# Substitutions in a nanobody designed against a Pseudomonas DUF7693 protein

The target is a DUF7693 domain-containing protein from Pseudomonas, possibly a single domain of it.

Target sequence: MTALLTARDVCQRLREAALGVLMFNRSETPADTGLVAVDIEGWRLLLDVEGGRLHHCEQCRCPDGREWHFNSRYGTDPVNLLSTWELAQIENLLKH

Starting nanobody, numbered sequentially along the chain: EVQLVESGGGLVQAGGSLRLSCVASGIGANLYSMAWYRQPPGNERDWVATISTGGTKYADSVKGRFTVSRDNAKNTLYLQMNSLEPEDTATYYCWDILNQIWGQGTLVTVSS

Predicted starting complex, target first:
């Protein structure tokens, strides 16, 4: 029985990376896709980055197998739950 | 973990068509964000196409000739390749973007 991740779970993981509590690693993903794969201490996230700005979170999978994915344009996006400061920190991490 | 297996490659005449398949399996396998890449002999892997919740995108060199699709019931990603040219000769790979997993590849050879 696999429990699902919530948008708030994903937001919390991003928040901890923004605070510097957890290591944020950007994969050497080919840039052609517009999707940037990141690892936050074993949690894999796929982020939609457009024009240097973080647009939304496409997918997330944690090490225990729980998953989250963007359902629709009307679904809750973990990125929208971040404060302005937290968002800026993530966008800065994505530039490196 | 996730495994990807490509098939459908082979020898085809210029102007011909092929459909490649990529079957995803294993815990966490899904087709939400997938890409096709190709590696011409002696060259680096080149991006071909991406499928995600925002739709599909194609490299300029294949736009209008190649189509990506998926069948979630079969957990299979497809690449329909039409109007093939010798420059399309390559090993074709599917790529699970989230999990950073490559398939083993399937060779497509287009003869003139």
């Amino acid at each position: 029985m696999t429990a699902l991740l919530t948008a708030r779970d994903v937001c919390q993981r991003l928040r901890e990376a923004a605070l510097g509590v957890l290591m944020f690693n950007r994969s050497e993903t080919p840039a052609d896709t517009g999707l940037v794969a990141v690892d936050i201490e074993g949690w894999r996230l796929l982020l939609d980055v457009e024009g240097g700005r973080l647009h939304h979170c496409e997918q997330c999978r944690c090490p225990d197998g729980r998953e989250w994915h963007f359902n629709s344009r009307y679904g809750t996006d973990p990125v929208n739950l971040l404060s302005t400061w937290e968002l800026a920190q993530i966008e800065n991490l994505l530039k490196h | 973990e996730v495994q990807l297996v490509e098939s459908g490659g082979g020898l085809v005449q210029a102007g011909g068509s092929l459909r490649l398949s990529c079957v995803a399996s294993g815990i966490g396998a899904n087709l939400y964000s997938m890409a096709w890449y190709r590696q011409p002999p002696g060259n680096e892997r080149d991006w071909v196409a991406t499928i995600s919740t925002g739709g599909t995108k194609y490299a300029d060199s294949v736009k209008g000739r190649f189509t990506v699709s998926r069948d979630n019931a079969k957990n299979t990603l497809y690449l329909q390749m039409n109007s093939l040219e010798p420059e399309d000769t390559a090993t074709y790979y599917c790529w699970d973007i989230l999990n950073q997993i490559w398939g083993q590849g399937t060779l497509v050879t287009v003869s003139s």

All structures and changes in binding described here are predicted by computer, and none is measured.

Trial 1. The starting binder receives Tyr32Arg/Leu98Arg. Tyr32, in CDR1, rests against the target's Gln59 and His69, while Leu98, in CDR3, lies on its Arg44, Leu45, Leu46 and Gln59. The variant is far less likely to bind, by the model, and is dropped. No reliable bound arrangement emerges. A positive charge at 98 may be hard to fit beside the target's leucines and Arg44, but either substitution could be responsible.

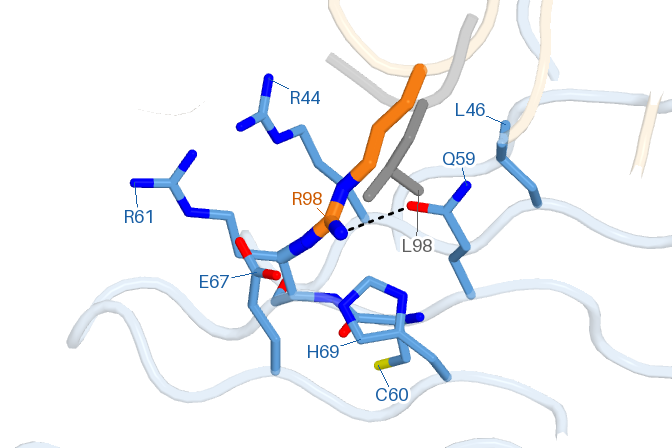
Leu98Arg near the target's Arg44, Leu46 and Gln59, with the old side chain gray, the new one orange and target residues blue. Only one of the repeated predictions is pictured each time, with dashes for its possible hydrogen bonds; the text counts only contacts that most of the models share.

Trial 2. Ile97Leu/Asn99Leu alters two CDR3 residues. Ile97 sits against the target's Leu35 and Leu46, and Asn99 only grazes its Arg44 and Arg61. The prediction is essentially unchanged, so the starting design stays. Leu97 meets the same two leucines, Leu99 forms a backbone hydrogen bond to Arg44, and the backbone of binder Gly28 gains one to Arg61. Exchanging leucine isomers probably preserves the hydrophobic contact, and the added bonds bring no evident net benefit.

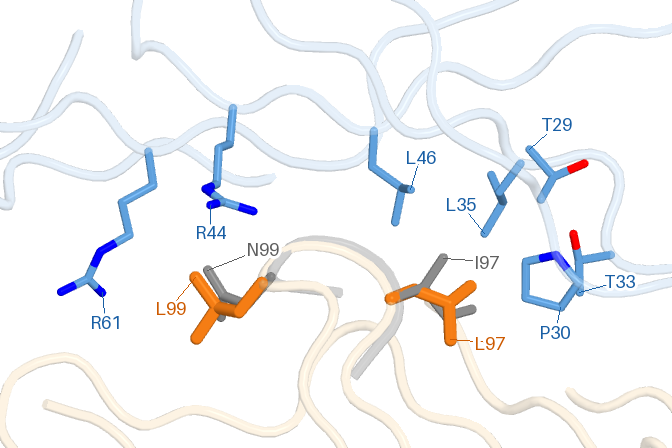
Ile97Leu/Asn99Leu with the target's Leu35, Arg44, Leu46 and Arg61.

Trial 3. Leu98Phe/Gln100Leu also falls in CDR3, where Leu98 contacts the target's Arg44, Leu45, Leu46 and Gln59, and Gln100 its Ala37. This is a better predicted binder and becomes the best design so far. Phe98 keeps the leucine's partners, extends to Cys60 and Arg61, and makes a backbone hydrogen bond to Arg44. Leu100 touches the target only lightly. Binder Asn30 loses its hydrogen bonds to target Gln59 and Glu67, and binder Thr53 its packing against Glu58. The broad ring plausibly covers the strand surface more fully, although the gain belongs to the pair, and both are carried forward.

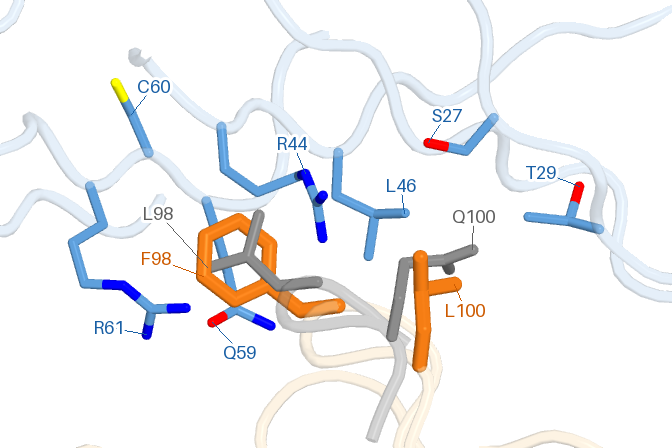
Leu98Phe/Gln100Leu among the target's Ser27, Thr29, Arg44, Leu46, Gln59, Cys60 and Arg61.

Trial 4. Phe98Val puts a small, branched side chain where the binder's ring spans the target's Arg44 to Leu46 and Gln59 to Arg61. The modelled interaction gets much weaker, and Phe98 stays. Valine retains the backbone bond to Arg44 but packs against only Leu46 and Gln59. Elsewhere, binder Ile97 leaves target Leu35, and binder Thr53 trades packing on Phe70 for Glu58. Hydrophobic character alone seems insufficient without the reach to cover both strands.

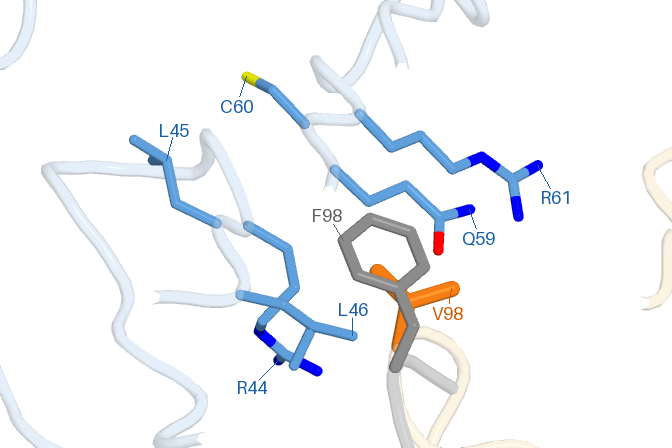
Phe98Val beside target residues Arg44 to Leu46 and Gln59 to Arg61.

Trial 5. Trp95Met replaces a CDR3 residue that leans on Thr29 in a target loop. It comes out about level with the best design so far and is not kept. Methionine lies against target Pro30 instead, while binder Tyr37 and Thr50 gain hydrogen bonds to the backbone of Pro30 and Thr33, respectively. The loop appears to accept a flexible nonpolar neighbor as readily as an aromatic one.

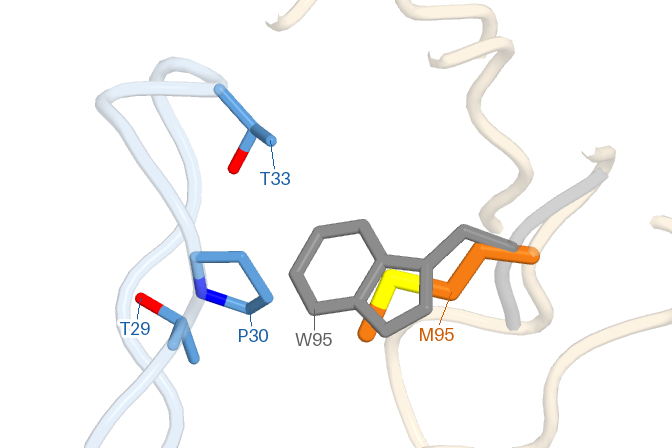
Trp95Met next to the target's Thr29, Pro30 and Thr33.

Trial 6. Phe98Ser introduces a small hydroxyl side chain at the CDR3 position that covers the target's Leu46, Gln59 and their strand neighbors. The result is a far poorer predicted binder, and it is discarded. The model cannot place it on the target with confidence. Serine offers almost no nonpolar surface, so the substitution probably removes a contact on which the whole arrangement depends.

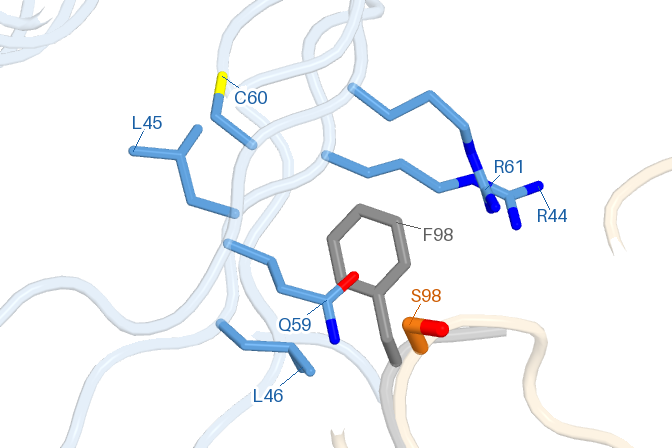
Phe98Ser with the target's Arg44, Leu45, Leu46, Gln59, Cys60 and Arg61.

Trial 7. Ile97Val trims one carbon from a CDR3 side chain that, in the best design so far, touches the target's Thr33, Leu35 and Leu46. Predicted binding holds steady, and isoleucine remains. Valine no longer packs against Thr33 but still meets both leucines, suggesting that the extra carbon contributes little.

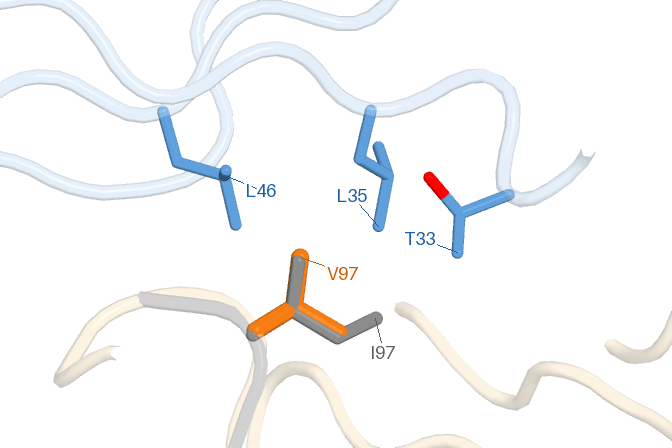
Ile97Val facing the target's Thr33, Leu35 and Leu46.

Trial 8. Asn30Asp places a negative charge in CDR1, where the asparagine now just brushes target Gln59. The variant is about as likely to bind, by the model, and is not adopted. Aspartate hydrogen-bonds to Gln59 but also sits near the target's negatively charged Glu67. The bond and the repulsion may cancel, or this position may simply matter little.

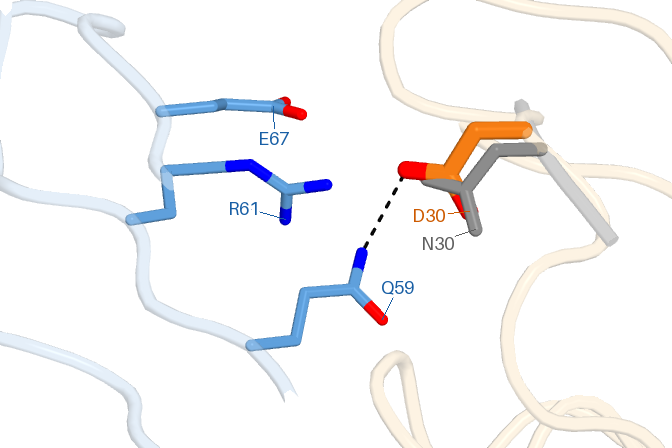
Asn30Asp near the target's Gln59, Arg61 and Glu67.

Trial 9. Ser33Val changes a CDR1 residue in light contact with the target's Leu35, Leu46, Glu58 and Gln59. This design is expected to be a weaker binder, so serine is retained. Valine packs against Leu46 and Glu58. A likely cost is that it presses nonpolar atoms against a carboxylate while offering no hydrogen bond, whereas serine bonds to both Glu58 and Gln59 in the starting complex.

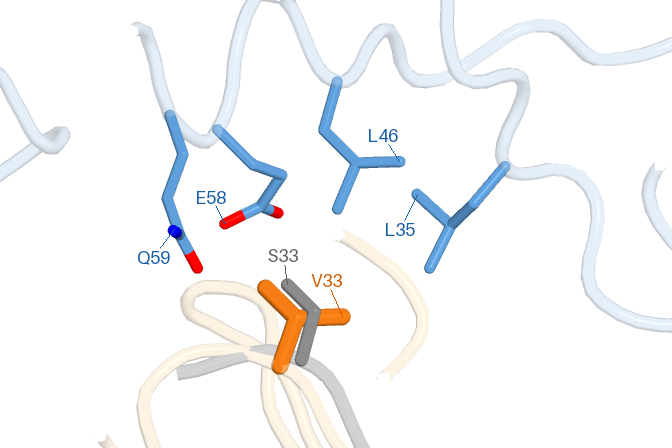
Ser33Val among the target's Leu35, Leu46, Glu58 and Gln59.

Trial 10. Ser33Asn puts an amide at the same binder position, between the target's two leucines and its Glu58 and Gln59. The modelled interaction is neither stronger nor weaker to any clear degree, and Ser33 stays. Asparagine lies against Leu35 and Leu46 and hydrogen-bonds to Gln59. Read alongside valine, this suggests that there is room for a somewhat larger side chain if it is polar.

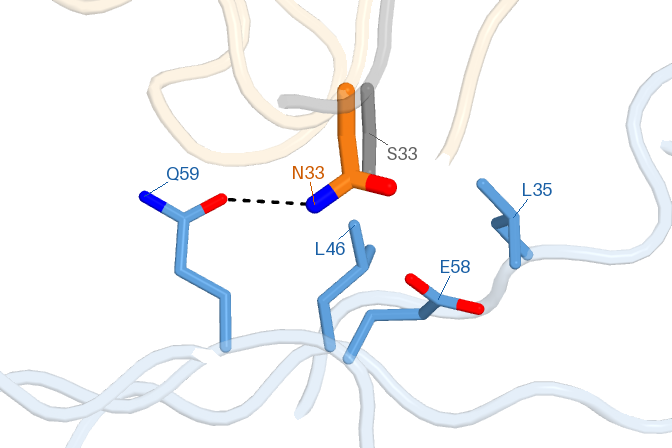
Ser33Asn among the target's Leu35, Leu46, Glu58 and Gln59.

Trial 11. Phe98Asn exchanges the CDR3 ring, which lies across the target's Arg44 to Leu46 and Gln59 to Arg61, for a short amide. It comes out far behind in the prediction and is set aside. Asparagine keeps the backbone bond to Arg44, but its only packing partner is Gln59. Binder Thr53 regains packing against target Glu58. The backbone bond evidently cannot make up for the lost coverage of Leu45, Leu46 and their surroundings.

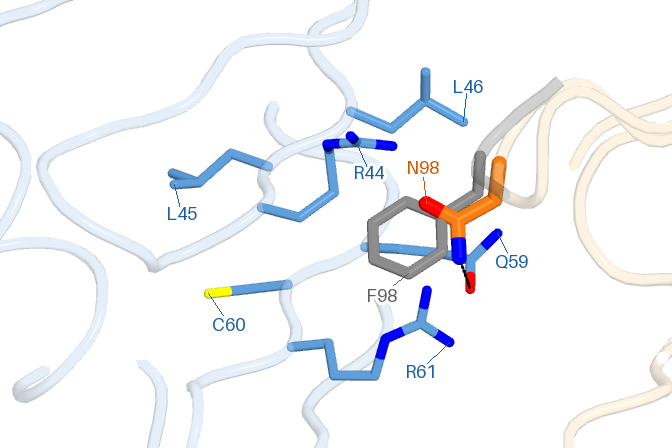
Phe98Asn beside target residues Arg44 to Leu46 and Gln59 to Arg61.

Trial 12. Leu100Tyr enlarges a CDR3 residue that skims the target's Ser27, Thr29, Ala37 and Arg44. The model sees no real difference in binding, and leucine is kept. Tyrosine rests on Thr29 and hydrogen-bonds to the backbone of target Glu28. Binder Thr50 gains a bond to the backbone of Thr33, while binder Ile97 loses its packing with Leu35. These gains and losses may balance at what looks like a tolerant edge of the interface.

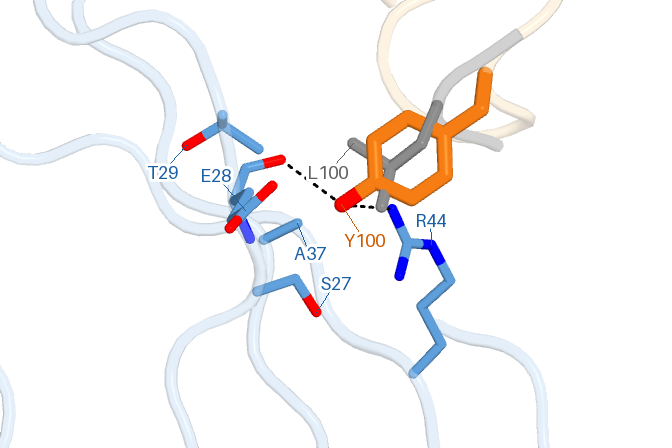
Leu100Tyr near the target's Ser27, Glu28, Thr29, Ala37 and Arg44.

Trial 13. Ala35Ser adds a hydroxyl to a CDR1 residue that makes only glancing contact with target Thr33. The variant is an equivalent predicted binder and is not carried forward. Serine finds no consistent partner on the target, which probably explains why so small a change has little effect.

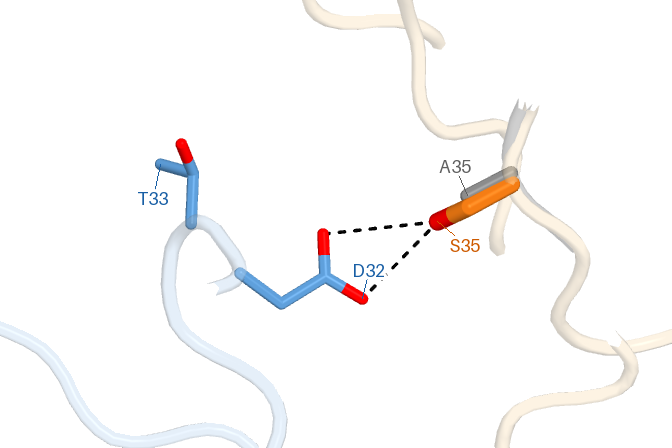
Ala35Ser near the target's Asp32 and Thr33.

Trial 14. Ile97Tyr brings an aromatic ring to the CDR3 position that contacts the target's Thr33, Leu35 and Leu46. The modelled interaction gets stronger, making this the best design so far. Tyrosine lies against the two leucines. The backbone of binder Gly28 gains a hydrogen bond to target Arg61, and binder Asn30 recovers its bond to Gln59. Because position 97 acquires no new partner, the benefit may come from a slight reseating of the binder, though the contacts do not settle this.

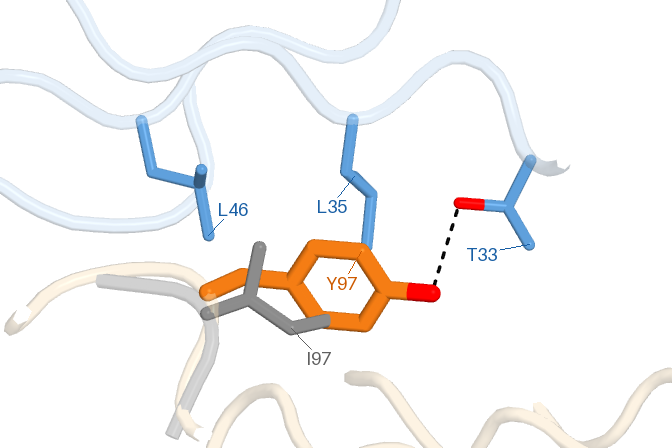
Ile97Tyr facing the target's Thr33, Leu35 and Leu46.

Trial 15. Phe98Gln, made with Tyr97 in place, sets a long, flexible amide where the binder's ring meets the target's Arg44 to Leu46 and Gln59 to Arg61. The design is expected to be a much weaker binder, and Phe98 remains. Glutamine keeps the backbone bond to Arg44 and adds a side-chain bond to that residue's backbone, yet packs against Gln59 alone. Binder Asn30 loses its bond to Gln59, and binder Thr50 its packing with Thr33. Length and an extra hydrogen bond appear to be no replacement for a broad nonpolar face.

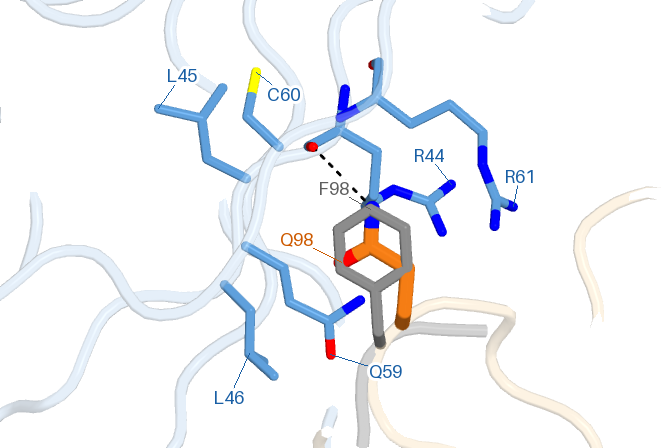
Phe98Gln with the target's Arg44, Leu45, Leu46, Gln59, Cys60 and Arg61.

Trial 16. Tyr97Pro replaces the CDR3 tyrosine, which rests on the target's Leu35 and Leu46, with a residue that constrains the backbone. It comes out ahead in the prediction and is kept. Proline contacts the same leucines, and binder framework residue Tyr37 gains hydrogen bonds to target Thr33 and the backbone of Pro30 and Ala31. The bond from binder Gly28 to Arg61 disappears, as does the packing of binder Trp47 and Thr50 against Thr33. Proline may hold CDR3 in a favorable shape next to Phe98. Since both a large and a compact residue improve on isoleucine, size is unlikely to be the explanation.

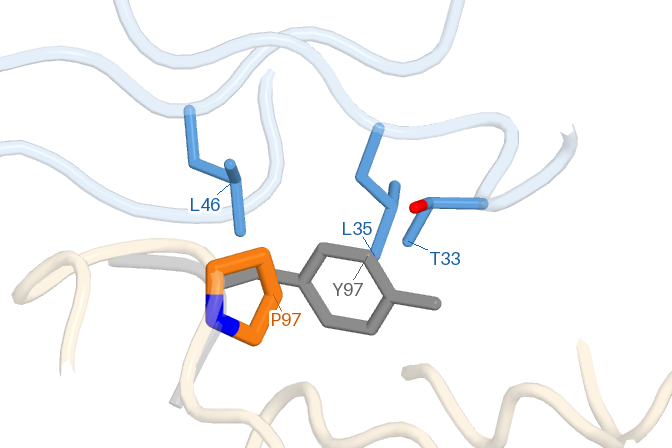
Tyr97Pro facing the target's Thr33, Leu35 and Leu46.

The best design overall carries Ile97Pro/Leu98Phe/Gln100Leu. It is a far better predicted binder than the starting nanobody, and its interface is modelled with confidence.

Final sequence: EVQLVESGGGLVQAGGSLRLSCVASGIGANLYSMAWYRQPPGNERDWVATISTGGTKYADSVKGRFTVSRDNAKNTLYLQMNSLEPEDTATYYCWDPFNLIWGQGTLVTVSS

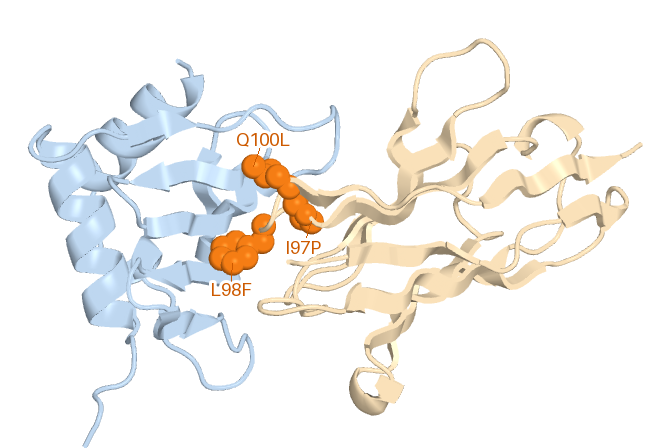
The whole final complex, with the target pale blue, the binder pale orange and side chains that differ from the start as orange spheres.

The predictions favor, above all, a large hydrophobic side chain at binder position 98, lying across the target's Arg44 to Leu46 and Gln59 to Arg61. Phenylalanine serves best among those tried, while valine, serine, asparagine and glutamine are all heavily penalized. Position 97 covers target Leu35 and Leu46 with any of the side chains tried, with proline preferred and tyrosine next. At position 33, beside target Glu58 and Gln59, the model favors a small polar residue such as serine or asparagine.

Around this center, binder Tyr32 rests on target Gln59 and His69, Thr53 hydrogen-bonds to Glu58, and Lys57 forms a salt bridge with Glu50. Binder Tyr37, Trp47, Thr50, Trp95 and Trp102 hold the target loop from Pro30 to Thr33. Most of these supporting residues are never varied, so their requirements remain open. Binder positions 30, 35, 95, 99 and 100 tolerate the alternatives tried. The predictions argue against a small or polar residue at 98, valine at 33 and paired arginines at 32 and 98, and against counting on added hydrogen bonds to replace the central hydrophobic contact.